# Side-chain swaps in a minibinder against an actinomycete transcriptional regulator

The target was a transcriptional regulator from Actinomycetes, possibly a single domain of it. Its site combined a helical face with neighbouring strands and a loop rich in arginine.

Target sequence: MRLGHLERSIMETLWQHPDGMFAQQLADALPSKPAVTTVLTVLVRLSHKELVSRHREGRAHLYKATEDRDAFVAESMRVALDQAGDVEAAVMRFVGTVSPEVTAALRAALREHELDGDPR

Starting 66-residue binder: DEEEEEEEEEAEAEVRSITEEIIELARELERRSGGRLSDITDSLYNAAEDFMWEFQTAILELEEEQ

The two are predicted to dock like this:
């Protein structure tokens, strides 16, 4: 899923504040200092994309990212792979471009799934 | 097309302006009352936020129907 610049900035901010933020707090935290009504417009779009939820906390709404950054990245990777015409070719090219740290992480993750086969 | 889009932009600007006026009214009332009317001012803040939210939701849903 592709995010515009302000959408990205809001998501980055919410990921840094997992307890949630009020819309005015978000407006104050963003570098561009947008009007709160601009922030609300973007929050509606993010909520429609299921990236943000809100809950009434007393007399104001608290906004939170629905999942953390790593979950968002994992889902984006899955979606990108689902669009591949040849998944094997796409994965081979991806592995050829990543850093040694990412390669090690991939090996560890795959080993975990093989050994585990199950529990949490 | 362009005329319809321009009219929607003008309506959105008006809704945004009204919402901001309600927020400013709530802030002014807070200042004047020293916080003693917090139930009323909190209701104004919530109403402004909900109004903007519902308007933007409706616009988004119309855009998806085209």
């Amino acid at each position: 899923m592709r995010l515009g610049h302000l959408e990205r900035s809001i998501m980055e901010t919410l990921w840094q504040h997992p307890d949630g933020m009020f819309a005015q707090q978000l407006a104050d935290a963003l570098p561009s200092k947008p009007a709160v009504t601009t922030v609300l417009t973007v929050l509606v779009r993010l909520s429609h994309k299921e990236l943000v939820s809100r809950h009434r906390e007393g007399r104001a709404h608290l906004y939170k990212a629905t999942e953390d950054r790593d979950a968002f990245v994992a889902e984006s990777m899955r979606v990108a792979l689902d669009q591949a015409g040849d998944v094997e070719a796409a994965v081979m090219r991806f592995v050829g471009t990543v850093s040694p740290e990412v390669t090690a992480a991939l090996r560890a993750a795959l080993r975990e799934h093989e050994l585990d086969g199950d529990p949490r | 097309d362009e005329e319809e889009e321009e009219e929607e932009e003008e309506a959105e600007a008006e809704v945004r302006s009204i919402t901001e006026e309600i927020i400013e009214l709530a802030r002014e009332l807070e200042r004047r009352s020293g916080g003693r009317l917090s139930d009323i001012t909190d209701s104004l803040y919530n109403a402004a936020e909900d109004f903007m939210w519902e308007f933007q939701t409706a616009i988004l849903e119309l855009e998806e129907e085209q």

All structures and changes in binding described here were computed, not measured. Each mutant was made from the best binder so far, the parent, and compared with it.

## I to F at position 23, M to Q at position 52

These swaps improved predicted target engagement over the starting design and were carried forward. In the binder's first helix, F23 reached target V36 and T37, where I23 had made no steady contact. In its second, Q52 lay against target T37 and L40, as methionine had. The larger ring may have filled a gap, but neither swap was tested alone.

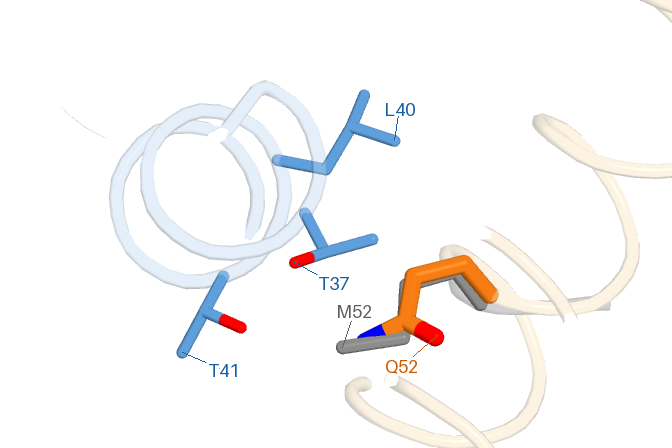
M (gray) to Q (orange) at position 52, with target T37, L40 and T41 in blue. Throughout, dashed lines are the polar contacts of just the one model drawn; some don't hold up in repeat predictions, and the text doesn't count them.

## L to V at position 60

This mutant was predicted to bind better than the parent and replaced it. Valine, in the second helix, kept leucine's contacts with target R45 and H48. Hydrogen bonds appeared from binder Q52 to target T41 and the T37 backbone, and from binder Y45 to target Q24. The shorter side chain perhaps let the helix settle closer.

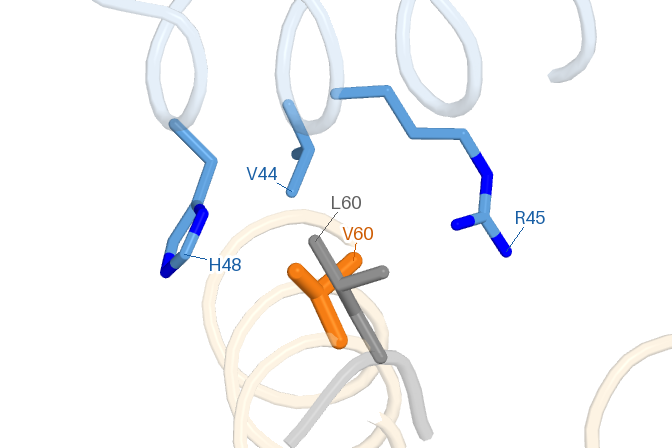
L to V at position 60, with target V44, R45 and H48.

## Q to W at position 56

With this swap, the binder was expected to grip more loosely, and the parent stayed. Like glutamine, this second-helix tryptophan hydrogen-bonded to target T41 and rested against T41 and V44. Target R59 traded its salt bridge with binder D39 for one with E30. The contacts did not clearly explain the decline.

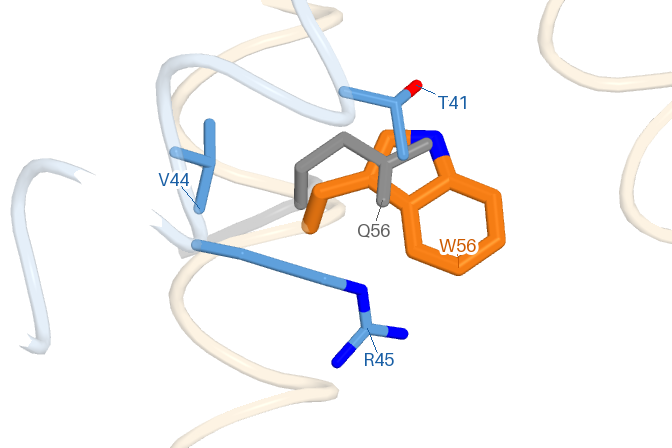
Q to W at position 56, with target T41, V44 and R45.

## N to D at position 46, D to Q at position 50

In the model, this second-helix pair left binding far worse and was dropped. Binder D46 gained a salt bridge to target R56 but lost asparagine's contacts with R59 and A60, including a backbone hydrogen bond. Binder Q50 only hydrogen-bonded to target R54, where aspartate had formed a salt bridge and also bonded to H61. Moving the charge apparently cost more than it returned.

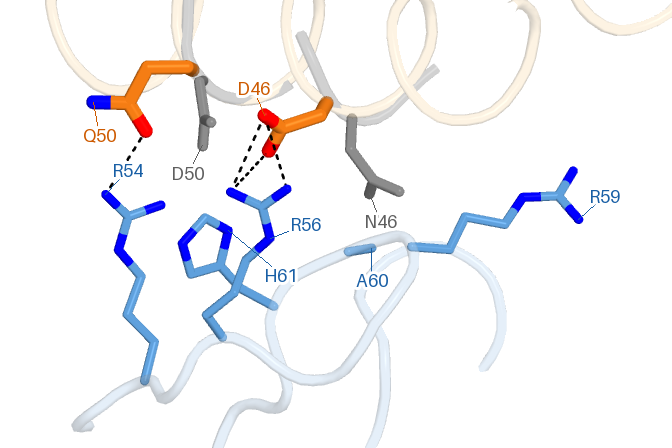
N to D at position 46 and D to Q at position 50, with target R54, R56, R59, A60 and H61.

## T to S at position 57

Predicted engagement was comparable to that of the parent, which was retained. Binder T57 had only grazed target V44. Serine hydrogen-bonded to target H48 while binder E64 lost its own bond there, plausibly an even exchange.

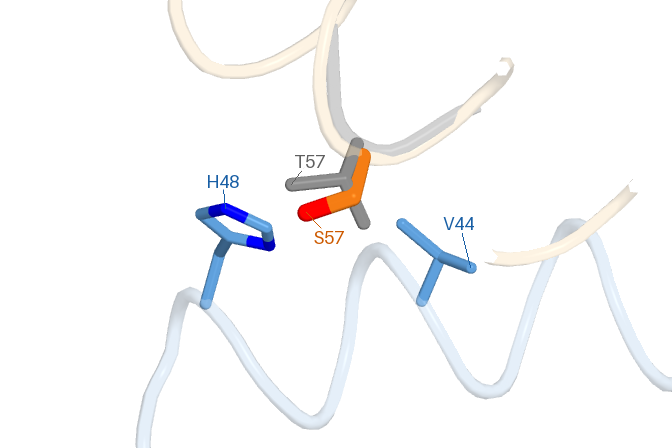
T to S at position 57, with target V44 and H48.

## D to S at position 1, E to A at position 12, Q to W at position 56

Against the parent, computed binding was worse, and the mutant was set aside. Binder positions 1 and 12 made no lasting target contact before or after, and W56 reproduced glutamine's contacts with target T41 and V44. Target R59 shifted toward binder D42, and binder Y45 lost its bond to target Q24, but no single cause emerged.

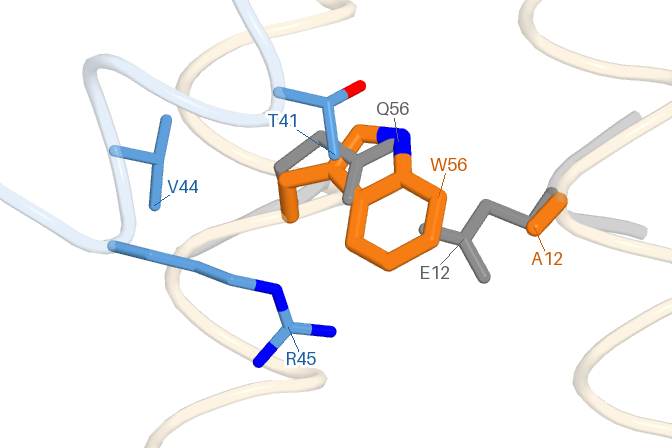
Q to W at position 56 and E to A at position 12, with target T41, V44 and R45.

## R to A at position 16, Q to W at position 56

Once these swaps were made, the predicted grip tightened, and the mutant became the parent. A16, in the binder's first helix, touched target T37 as arginine had, and W56 retained the contacts with target T41 and V44. Binder E30 and D42 replaced D39 in pairing with target R59. Since W56 alone had hurt the same parent, alanine made the difference in this setting, perhaps by removing bulk or positive charge near a basic site.

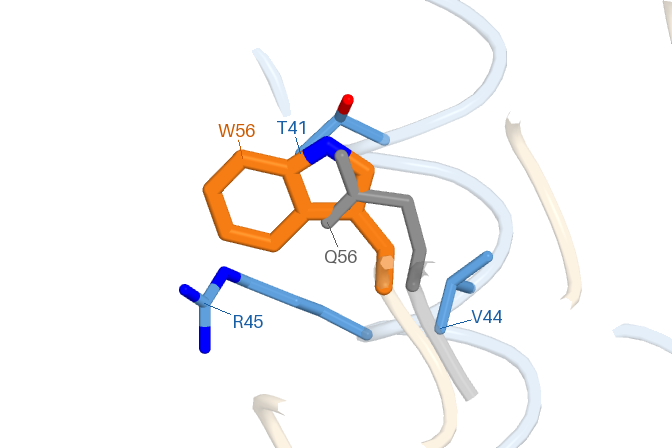
Q to W at position 56, beside target T41, V44 and R45.

## E to S at position 49, D to G at position 50

These swaps appeared to make modelled binding far worse and were discarded. Binder E49 had lain against target L40 and hydrogen-bonded to H61 and Y63, whereas binder D50 had made only marginal contact. The mutant could not be placed reliably. Serine was probably too short to replace glutamate, and glycine may have weakened the second helix.

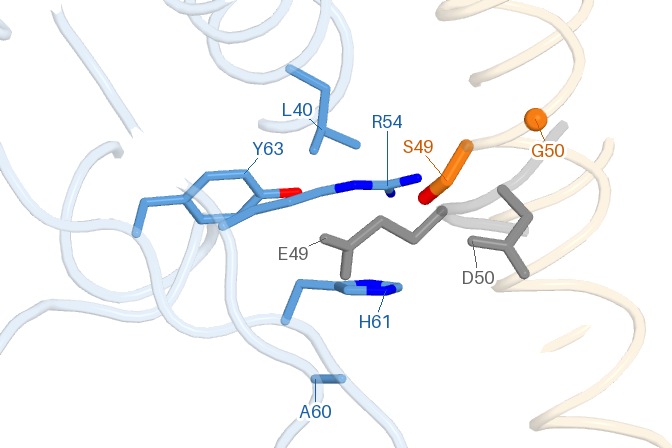
E to S at position 49 and D to G at position 50, with target L40, R54, H61 and Y63.

## E to K at position 30, E to Q at position 49, E to D at position 64

Predicted engagement fell sharply, and the parent stood. The binder's glutamates had met target R59, the H61 and Y63 pair, and H48, respectively. No dependable complex emerged; lysine might have repelled target R59, but the effects could not be separated.

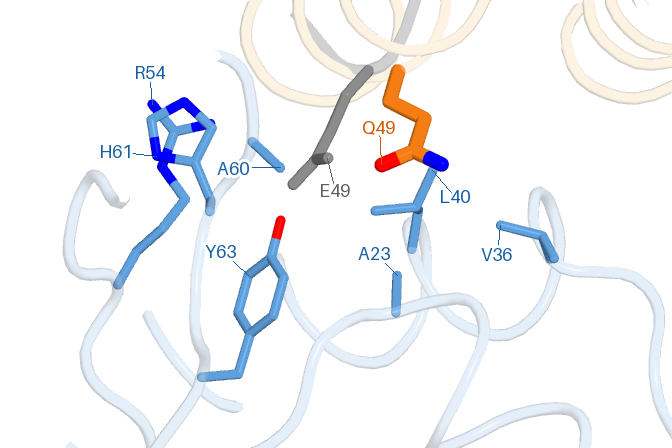
E to Q at position 49, with target V36, L40, H61 and Y63.

## T to Q at position 19, E to W at position 30

This first-helix mutant was predicted to bind far worse than the parent and was not kept. Binder T19 had sat against target T37, and binder E30 had paired with target R59. The new arrangement was uncertain, though crowding by glutamine and loss of the salt bridge were both plausible causes.

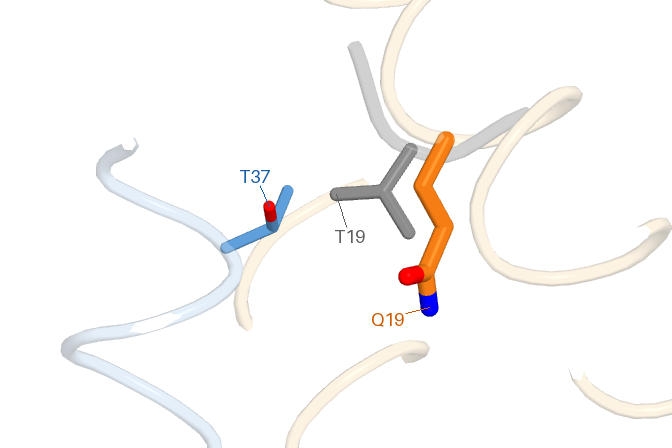
T to Q at position 19, with target T37.

## E to L at position 49, E to D at position 64

With these swaps, the expected grip was far looser, and neither was adopted. Binder L49 touched target V36 and L40 but could not supply glutamate's hydrogen bonds to H61 and Y63. Binder D64 preserved the contacts with target H48, making position 49 the likelier cause.

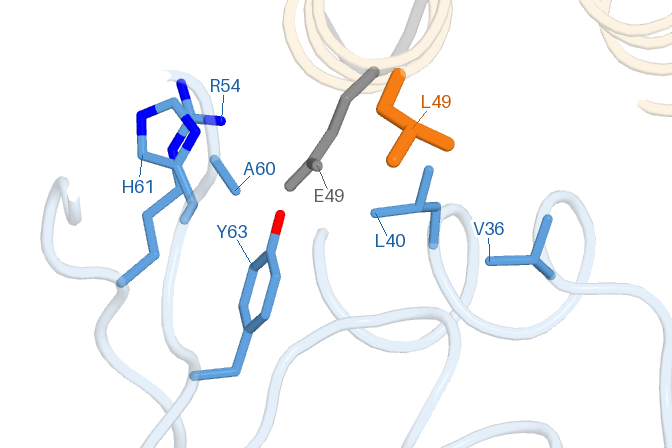
E to L at position 49, with target V36, L40, H61 and Y63.

## D to S at position 1, Y to F at position 45, F to L at position 51

In the model, these swaps left the binder better at binding, and all were carried forward. Binder positions 1 and 51 stayed outside the interface. Binder F45 leaned on target R59 as tyrosine had, so that contact did not need the hydroxyl. Binder E49 lost a hydrogen bond to target H61, and the contacts left the gain unexplained.

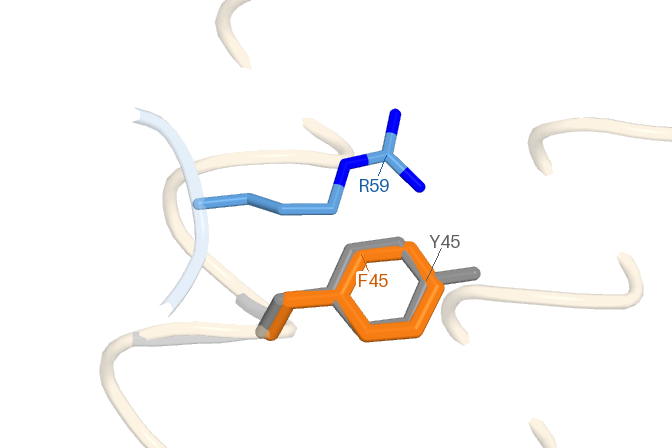
Y to F at position 45, with target R59.

## T to S at position 57

On the new parent, this swap left predicted engagement about the same and was not retained. Serine brushed target H48 as well as V44, while binder E64 lost its hold on H48, suggesting some tolerance at this end of the interface.

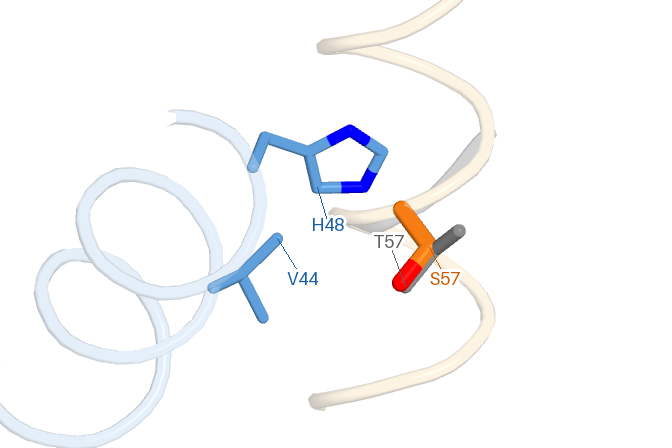
T to S at position 57, beside target V44 and H48.

## E to A at position 9, T to V at position 41, S to A at position 43

Computed binding was far worse than for the parent, which remained. None of these binder residues had steadily touched the target, yet the mutant found no convincing placement. Contacts offered no explanation; the binder's own fold may have been affected.

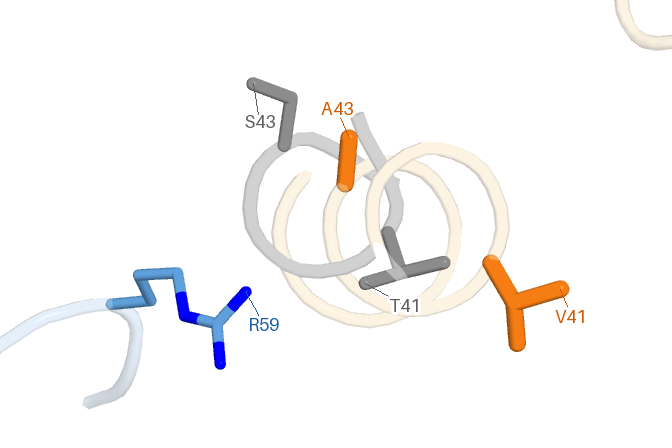
T to V at position 41 and S to A at position 43, with target R59.

## E to Q at position 49

After this single swap, the predicted grip was far looser, and the parent was kept. Binder E49 had nestled against target L40 and H61, hydrogen-bonding to the H61 backbone and Y63. Glutamine, similar in size but neutral, gave no reliable complex. The site therefore seemed to need the carboxylate, which is charged and accepts hydrogen bonds through both oxygens.

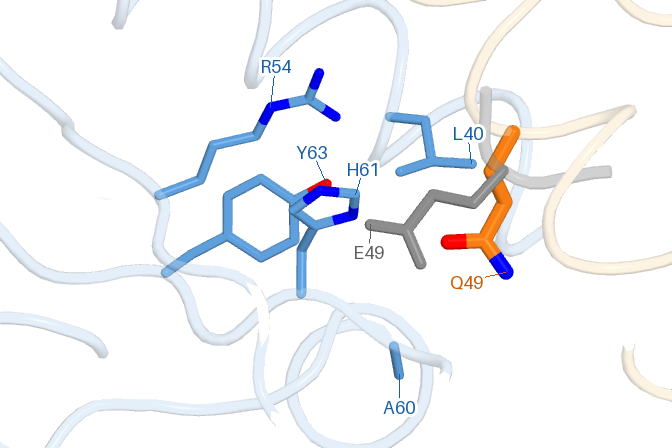
E to Q at position 49, with target L40, R54, H61 and Y63.

## D to T at position 42, F to Y at position 45

Modelled binding appeared worse with this pair, which was dropped. Binder T42 still touched target R59 but lacked aspartate's salt bridge, and binder Y45 left R59 to hydrogen-bond with target Q24. The bridge from binder E30 also vanished, pointing to a poorer hold on that arginine.

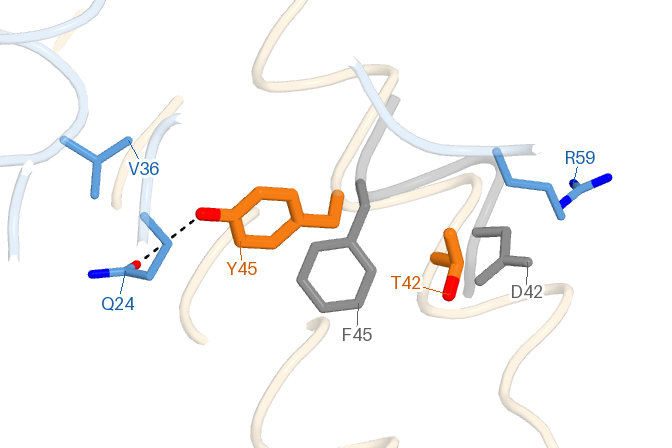
D to T at position 42 and F to Y at position 45, with target Q24, V36 and R59.

## D to R at position 42, E to A at position 61, E to D at position 64

Predicted engagement was greatly reduced, and the parent stayed. Binder R42, E30 and F45 made none of the parent's contacts with target R59, consistent with repulsion between arginines. At target H48, binder A61 gave up only a faint contact, and D64 kept the hydrogen bond.

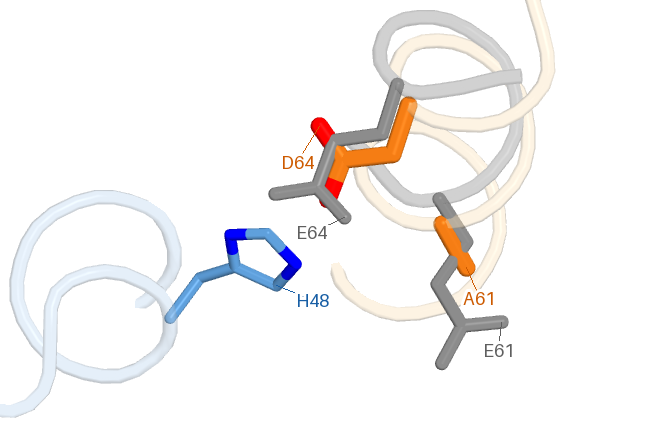
E to D at position 64 and E to A at position 61, with target H48.

## S to P at position 38, Q to R at position 52, T to S at position 57

Relative to the parent, this mutant was predicted to bind far worse and was discarded. Binder R52 kept glutamine's contacts with target T37, L40 and T41, binder S57 remained marginal, and position 38 stayed clear of the target. However, binder T19 and F23 lost contact with target T37 and V36, respectively. Proline may have distorted the second helix, or arginine's bulk displaced the first.

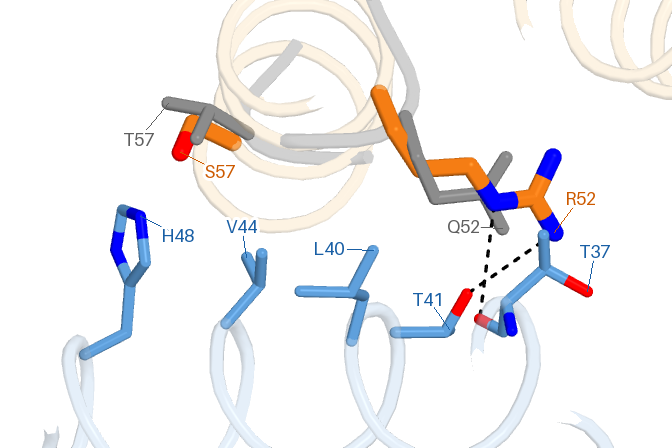
Q to R at position 52 and T to S at position 57, with target T37, L40, T41, V44 and H48.

## The final design and the target's preferences

The best design carried S1, A16, F23, F45, L51, Q52, W56 and V60. It was predicted to bind far better than the start, with a confidently modelled interface.

Final sequence: SEEEEEEEEEAEAEVASITEEIFELARELERRSGGRLSDITDSLFNAAEDLQWEFWTAIVELEEEQ

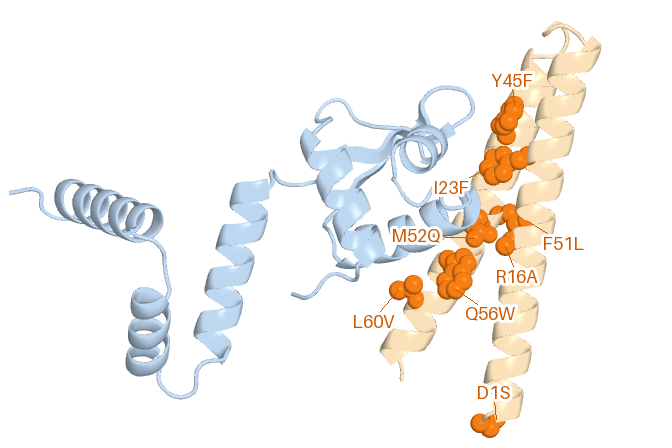
The final complex, with the target pale blue, the binder pale orange and the changed side chains as orange spheres.

The predictions most clearly favored glutamate at binder position 49, facing target H61 and Y63. Around target R59, they favored the binder's acidic E30 and D42, aromatic F45 and polar N46, although that evidence came from combined swaps.

Along the target helix, they favored a small residue at binder position 16 when W56 was present, and valine over leucine at 60. Aromatic F23 and hydrogen-bonding Q52 helped as a pair. Binder W53 spanned target L43, V44, S47, R54 and Y63, and binder E63 paired with target R45, but neither was varied.

The predictions argued against replacing binder E49 or introducing W56 while R16 remained. More tentatively, they disfavored positive charge near target R59 and proline in the binder's second helix.